# Tuning a minibinder against ThiS

The target is the thiamine biosynthesis protein ThiS from Candidatus Wallbacteria: MKFKLTLLLNDISHIQKMECVRPLGAPGEFELVMPENAAASGPEGRVTVAGLLAFLGIDPEKDVIFVIINKKITFADVELHDLDHVELLAAVDGG

The starting design is an 85-residue minibinder: SRRKRLALKVFKDYLEEEVRENGEIDYDIVVRSFERMRRGGITKKSIEKVLDELARESPDFTPDMIREMKEILDEEYKDHPELNQ

Co-folded model of the target and the binder:
Amino acid sequence: MKFKLTLLLNDISHIQKMECVRPLGAPGEFELVMPENAAASGPEGRVTVAGLLAFLGIDPEKDVIFVIINKKITFADVELHDLDHVELLAAVDGG
Amino acid sequence: SRRKRLALKVFKDYLEEEVRENGEIDYDIVVRSFERMRRGGITKKSIEKVLDELARESPDFTPDMIREMKEILDEEYKDHPELNQ
């Protein structure tokens, strides 16, 4: 399963090092190719926002103000589909 | 901060698009968005400014829509006086 990620987070260094994450050229923009075993880790084999964030090591309660799926503000229980555009916006920077 | 201004812009743009496309507001999304912004340290006044801008700049937002969103905002921030600046 493949996603476009736009990561406007305080620290993405651990995500940038992941084998399945490839930069797309624009700052903060990546392609994620989620492994089949990670895609099957969700309830009943479904991939959710919560599952994706856990896979990326992101705490949606502390690290993110908004999750945006295909230009719509959404929340952690939403199902993801192949080729979805996932944007994550950080909660607070230091000013 | 830059991140706070971006969150406010994302929220404003979302509302403008939703009202333009659908003629109505999903107030559950508004409630959740205000909660997320409050937890992110965004002040009540910053959000009020966005709502006032929408009321002034966009004919698609009725006074009733703005009033309802302000009531939701008041409720979400009532126990957080540190963010009423």

The site is a largely nonpolar surface of strands and loops, met by two binder helices. On helix 1, Lys4 touches target Val92, Leu6 touches target Leu89, Val10 sits against target Phe66, Ile68 and Ile73, and Tyr14 also reaches that Ile73. Helix 2 covers target Ile65, Phe66 and Phe75, while its Arg36 and Arg39 form salt bridges with target Glu61.

All structures and effects on binding here are computed, not measured, and reflect how a structure prediction model judges the interface. Each step mutates the best design so far. Residues belong to the binder unless marked as the target's.

## The helices and their margins

Step 1. Ala7, in helix 1, only grazes target Ile65, Phe66 and Leu89. What does Ala7→Glu do?

Result: The mutation is predicted to weaken binding and is dropped. The binder can no longer be placed reliably on the target. A larger, charged side chain probably fits poorly among these nonpolar groups, where it would shed water without gaining a partner.

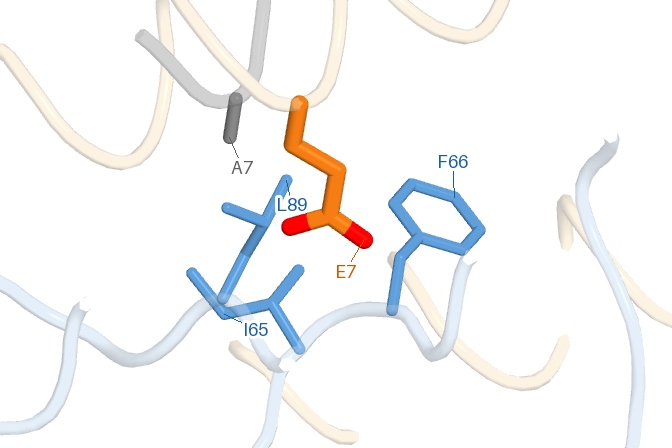
Ala7→Glu near target Ile65, Phe66 and Leu89, with the old side chain gray, the new one orange and target residues blue. The close-ups each come from a single predicted structure, whose polar contacts are dashed; some don't hold up in repeat predictions, and the text doesn't count them.

Step 2. Arg2, in helix 1, has no lasting target contact, while Arg39, in helix 2, pairs with target Glu61. What follows from Arg2→Ile with Arg39→Lys?

Result: Predicted binding is about the same, so the starting design stays. Ile2 makes no steady contact, and Lys39 keeps the salt bridge, suggesting that either positive side chain can serve there.

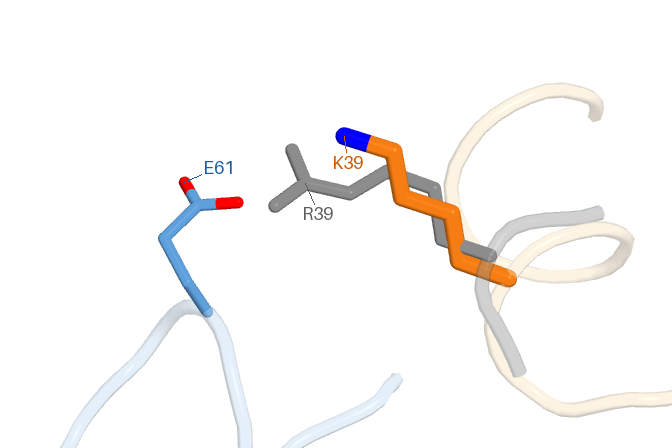
Arg39→Lys beside target Glu61.

Step 3. How does Arg2→Leu fare alone, given that Arg2 has no steady partner on the target?

Result: Computed binding is essentially unchanged, and the mutation is not kept. Leu2 finds no partner either, so this position seems to lie outside the working interface.

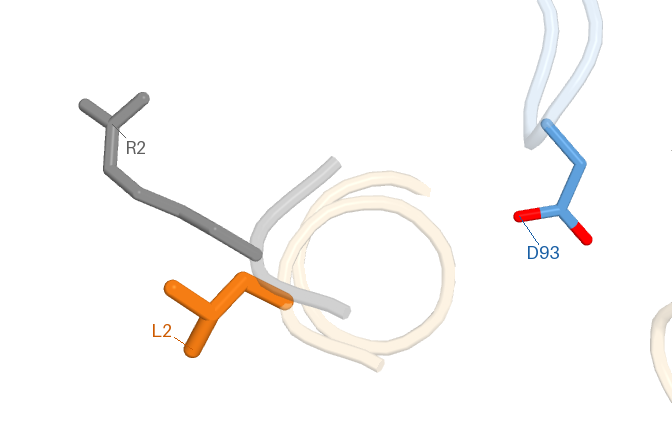
Arg2→Leu, shown with target Asp93.

Step 4. Glu17, further along helix 1, also lacks a steady target contact. What is the effect of Glu17→Asn?

Result: This variant is predicted to bind more tightly and becomes the best design so far. Asn17 has no steady contact itself, though Ile29 in helix 2 now rests against target Ile73. Any effect is presumably indirect, as the contacts do not show how it arises.

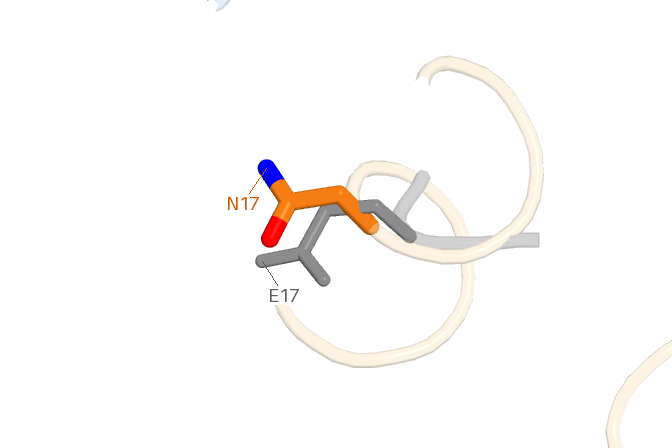
Glu17→Asn, with no target residue near enough to draw.

## Helix 2 and the adjoining loop

Step 5. Arg32, in helix 2, lies against target Phe75. What happens with Arg32→Leu?

Result: The change is computed to be favorable and is carried forward with Asn17. Leu32 touches the same ring. A compact, branched hydrocarbon probably suits this spot better than a long, flexible, charged chain.

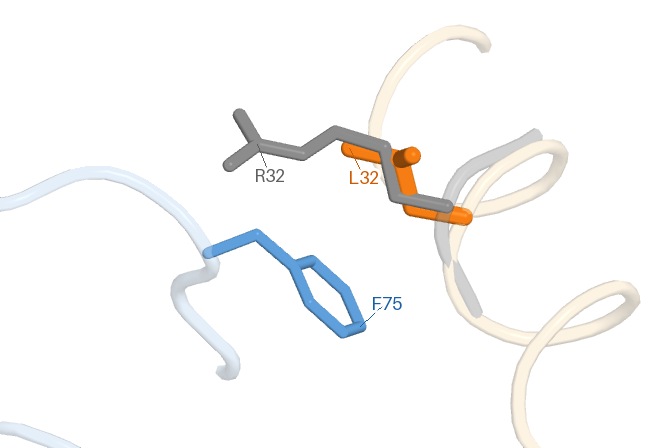
Arg32→Leu beside target Phe75.

Step 6. Gly40, in helix 2, brushes target Val92, Asp93 and Gly94, and Ile42, in the loop beyond, brushes target Ile65. What do Gly40→Ala and Ile42→Val do together?

Result: The pair is predicted to strengthen binding greatly, and both join the best design so far. Ala40 settles against target Ile65, while Val42 has no steady contact. Elsewhere, Arg3 gains contacts with target Leu9 and Ile65 and a salt bridge to target Asp11, as Lys4 leaves target Val92 and Val10 leaves target Leu89. Alanine's methyl group may fill a small gap and steady the helix, but neither mutation is tested alone, so neither can take the credit.

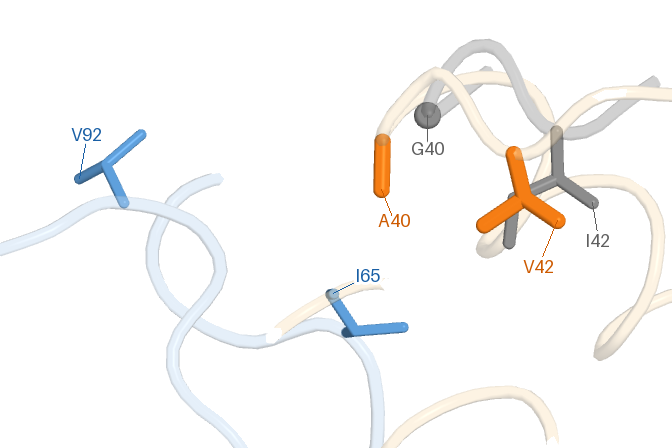
Gly40→Ala and Ile42→Val with target Ile65 and Val92.

## The target-facing side of helix 1

Step 7. Arg3 now touches target Leu9, Ile65, Ala90, Ala91 and Val92, forms salt bridges with target Asp11 and Asp93, and hydrogen-bonds to the backbone of target Ala90. Leu32 rests on target Phe75. What comes of Arg3→Glu with Leu32→Ala?

Result: The variant is predicted to bind more weakly and is set aside. Glu3 retains only target Val92, while Ala32 still reaches target Phe75. Ala7 gains target Phe66, and Arg36 loses its packing against target Ile65. A negative charge near two aspartates is a plausible cost, although the smaller residue at 32 may contribute.

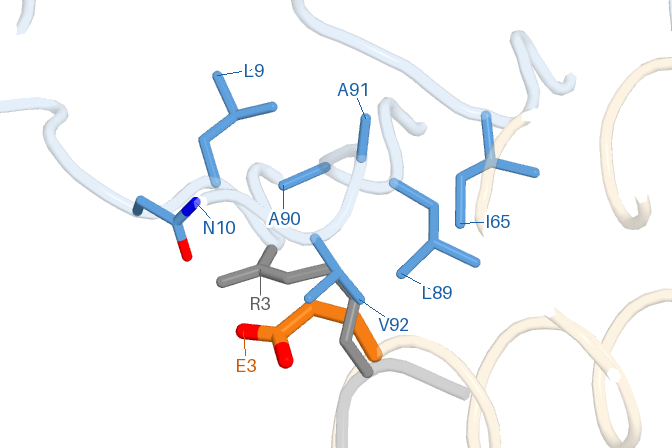
Arg3→Glu with target residues including Leu9, Ile65, Ala90 and Val92.

Step 8. Arg3 spans that same mix of nonpolar and acidic target residues. How does Arg3→Trp compare?

Result: It is computed to be strongly unfavorable, so arginine stays. Trp3 touches target Leu8, Leu89 and Val92 and hydrogen-bonds to target Asn10, but both salt bridges and the backbone bond are gone. Phe11 gains target Phe66, while Leu6 loses target Leu9. A bulky neutral ring apparently cannot replace a slender chain with a positive tip.

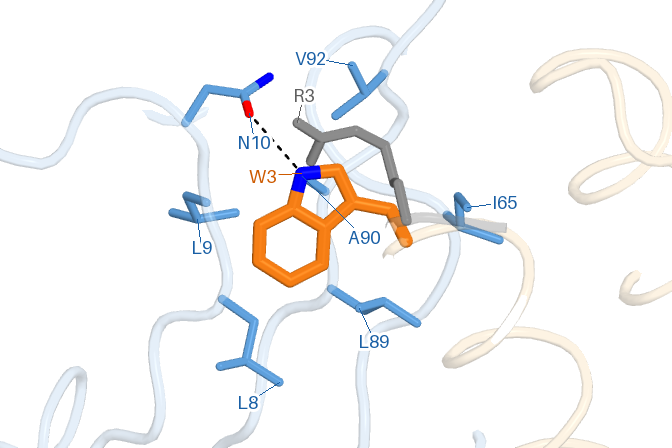
Arg3→Trp with target residues including Leu8, Asn10, Leu89 and Val92.

Step 9. Ala7 lightly contacts target Ile65, Phe66 and Leu89, and Tyr14 leans on target Lys72 and Ile73. What happens when Ala7→Glu is combined with Tyr14→Asp?

Result: Together they are predicted to weaken binding severely, and neither is kept. No dependable bound arrangement emerges. Glu7 alone has that effect on the arrangement in step 1, making it a likely contributor, but the share due to Asp14 is unknown.

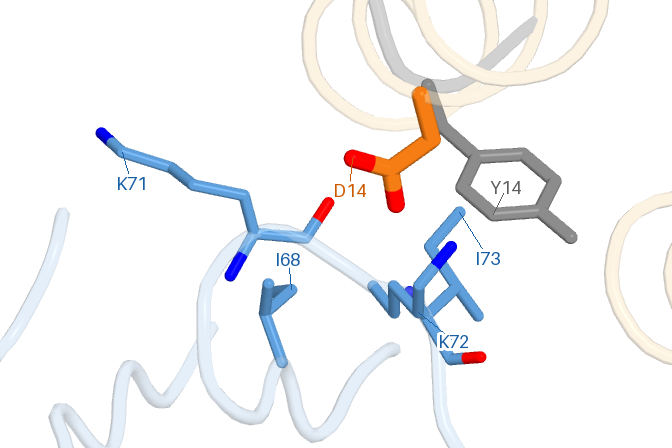
Tyr14→Asp, with the variant laid onto the earlier design's pose, near target Ile68, Lys71, Lys72 and Ile73.

Step 10. Val10 nestles among target Phe66, Ile68 and Ile73, and Leu32 meets target Phe75. What is the effect of Val10→Phe with Leu32→Glu?

Result: The combination is computed to be unfavorable and is dropped. Phe10 keeps target Phe66 and Ile68 and trades target Ile73 for target Leu8, Glu87 and Leu89. Glu32 stays on target Phe75, but Arg3 loses target Leu9, Asp11 and Ile65. The larger ring may displace helix 1, or the charge at 32 may suit its neighbor poorly. This step cannot separate the two.

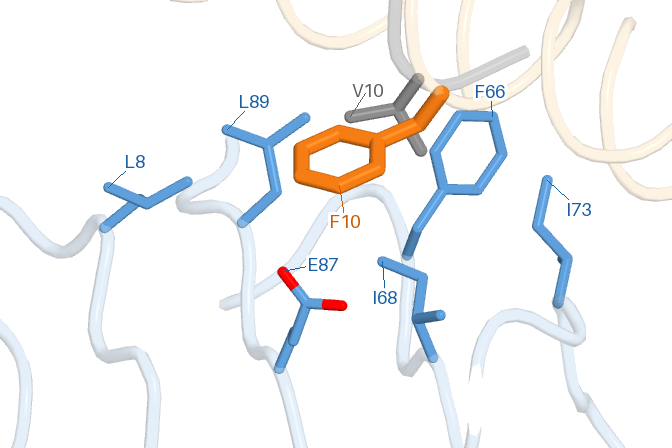
Val10→Phe among target Leu8, Phe66, Ile68, Ile73, Glu87 and Leu89.

Step 11. With Val10 against target Phe66, Ile68 and Ile73, what does Val10→Ala do?

Result: The design is predicted to bind much more weakly, so valine remains. Ala10 only skims those three residues and target Leu89. Ala7 gains target Phe66, but Arg3 again loses target Leu9, Asp11 and Ile65. Removing two methyl groups probably leaves the nonpolar patch underfilled and changes how the helix sits.

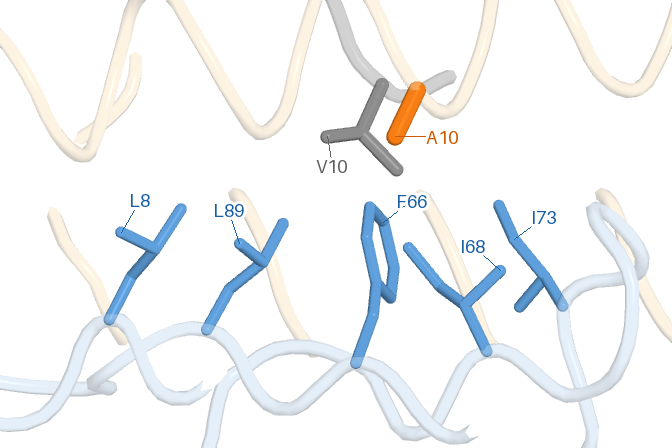
Val10→Ala among target Leu8, Phe66, Ile68, Ile73 and Leu89.

Step 12. Leu6 lies against target Leu8, Leu9 and Leu89. How does Leu6→Phe fare?

Result: This mutation is computed to be highly unfavorable and is discarded. Phe6 holds target Leu8 and Leu89 but not target Leu9. Ser1 gains a hydrogen bond to target Asp93, while Arg3 parts from target Leu9, Asp11 and Ile65. A flat, rigid ring may mesh poorly with the leucine cluster and disturb Arg3, one turn away.

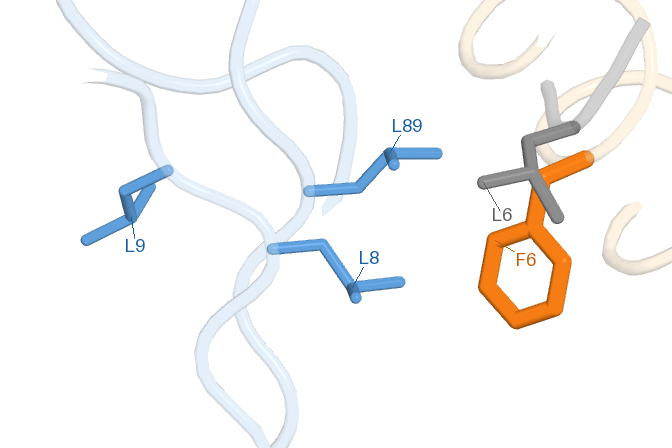
Leu6→Phe beside target Leu8, Leu9 and Leu89.

Step 13. Val10 contacts target Phe66, Ile68 and Ile73, and Leu32 contacts target Phe75. What follows from Val10→Ile with Leu32→Ala?

Result: The pair is predicted to weaken binding and is not adopted. Both new residues keep their positions' partners. Arg3 gains a hydrogen bond to the backbone of target Leu9 but loses target Asp11 and Ala91, and Leu6 loses target Leu8. Extra bulk at 10, reduced bulk at 32, or both could be responsible.

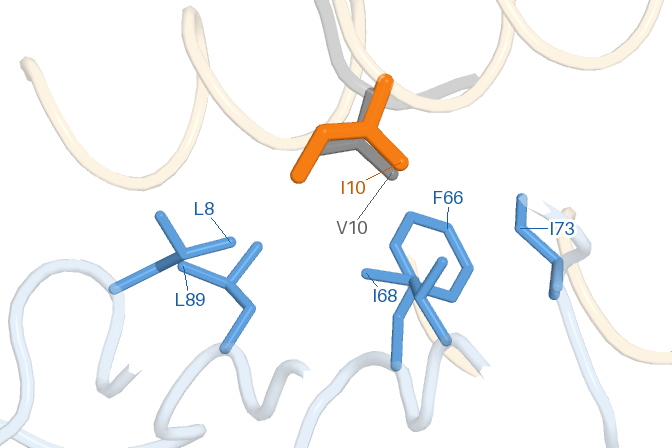
Val10→Ile among target Leu8, Phe66, Ile68, Ile73 and Leu89.

## Helix 2 and the target's aromatic rings

Step 14. Leu32 sits on the ring of target Phe75. What does Leu32→Met do?

Result: The methionine variant is predicted to bind more weakly, so leucine is retained. Met32 touches the same ring, and the contacts alone do not explain the difference. Leucine's branched, less flexible shape may fit better.

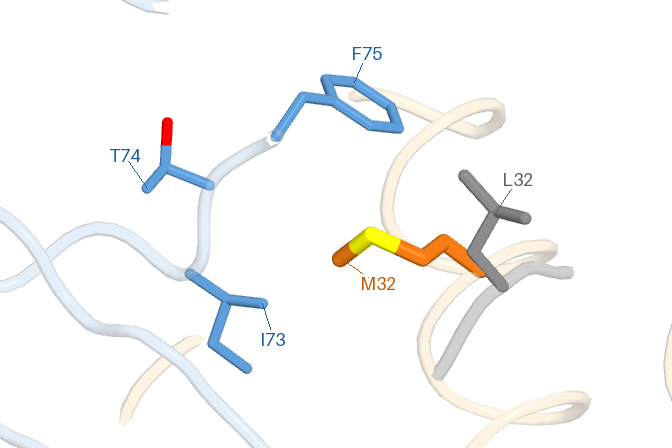
Leu32→Met near target Ile73, Thr74 and Phe75.

Step 15. What happens when Leu32→Arg returns the starting residue to this position beside target Phe75?

Result: The reversal is computed to be unfavorable and is not kept. Arg32 still meets the ring. This agrees with step 5 and suggests that the preference for leucine survives the changes at 40 and 42.

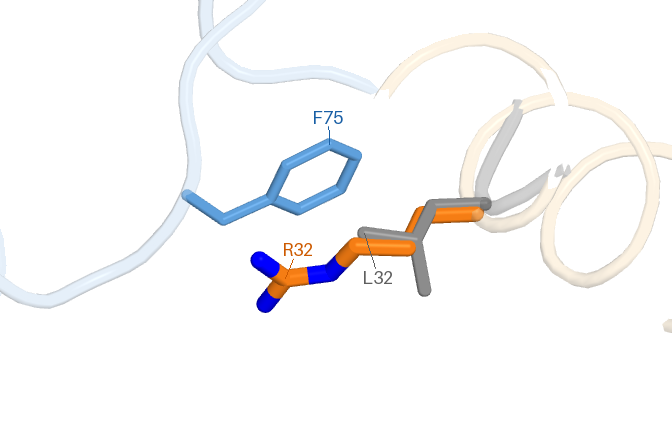
Leu32→Arg beside target Phe75.

Step 16. Leu32 touches target Phe75, and Ser33 touches target Phe66. What comes of Leu32→Val with Ser33→Phe?

Result: These mutations are predicted to weaken binding sharply, and both are dropped. The model finds no trustworthy placement for the binder. Phenylalanine may be too large for the space serine occupies, though a cost from Val32 cannot be excluded.

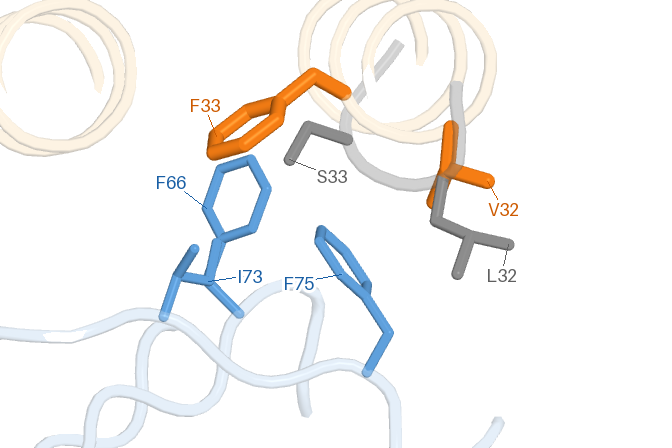
Ser33→Phe and Leu32→Val with target Phe66, Ile73 and Phe75.

## The flanks of the helix 1 contact

Step 17. Tyr14 rests against target Lys72 and Ile73. What is the effect of Tyr14→Asn?

Result: Predicted binding hardly moves, and the best design so far keeps tyrosine. Asn14 touches target Ile73 and hydrogen-bonds to its backbone, while Glu18 loses a salt bridge with target Lys72. The new bond may offset the lost contacts.

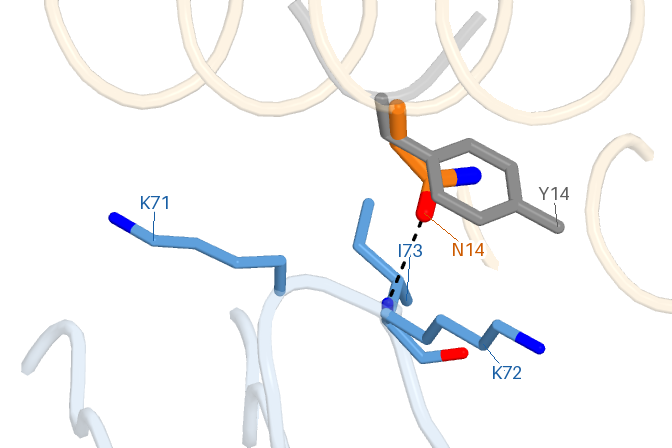
Tyr14→Asn near target Lys71, Lys72 and Ile73.

Step 18. Arg3 bridges target Asp11 and Asp93 and runs along target Leu9, Ile65 and Ala90 through Val92. How does Arg3→Ile compare?

Result: With isoleucine the design is predicted to bind more weakly, so arginine stays. Ile3 touches only target Leu89. Phe11 gains target Phe66, but Leu6 loses target Leu8 and Leu9. As with glutamate and tryptophan, the likely shortfall is the absence of a long side chain ending in positive charge.

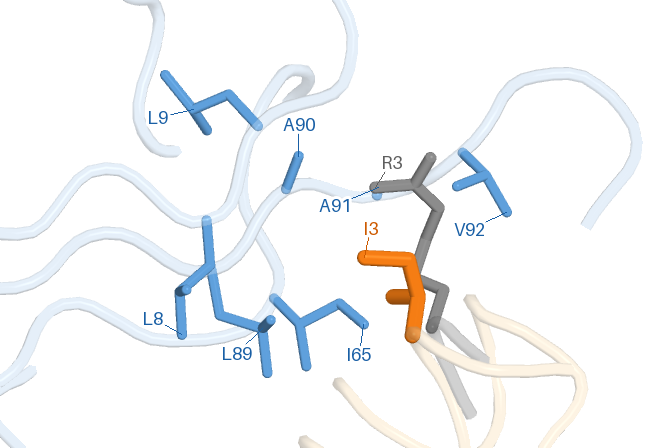
Arg3→Ile with target residues including Leu8, Leu9, Ile65 and Leu89.

## The whole interface

The best design overall carries Glu17→Asn, Arg32→Leu, Gly40→Ala and Ile42→Val. Its interface is modelled with confidence, and it is predicted to bind far more tightly than the starting design.

Its sequence is: SRRKRLALKVFKDYLENEVRENGEIDYDIVVLSFERMRRAGVTKKSIEKVLDELARESPDFTPDMIREMKEILDEEYKDHPELNQ

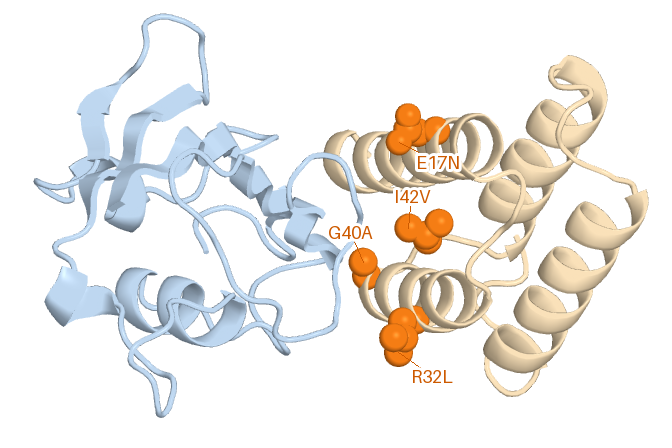
The final complex, with the target pale blue, the binder pale orange and side chains that differ from the start as orange spheres.

Against ThiS, the predictions favor closely fitted nonpolar side chains bordered by positive charges. On helix 1, they favor leucine at 6 against target Leu8, Leu9 and Leu89, and valine at 10 against target Phe66, Ile68 and Ile73. Arginine at 3 supplies both nonpolar contact and salt bridges to target Asp11 and Asp93.

On helix 2, they favor leucine at 32 against target Phe75. Ile29, Ser33 and Met37 complete the cover over target Ile73, Phe75 and Phe66, while Arg36 and Arg39 engage target Glu61 and nearby backbone, though none of these five is varied alone. Alanine at 40, against target Ile65, is favored together with valine at 42, and asparagine at 17 seems to help indirectly. Position 2 tolerates leucine or isoleucine, 14 tolerates asparagine, and 39 tolerates lysine.

The predictions argue against replacing Arg3, placing phenylalanine at 6 or glutamate at 7, shrinking Val10, or using methionine or arginine at 32. Larger residues at 10 and 33 also look risky, although that evidence comes only from paired mutations.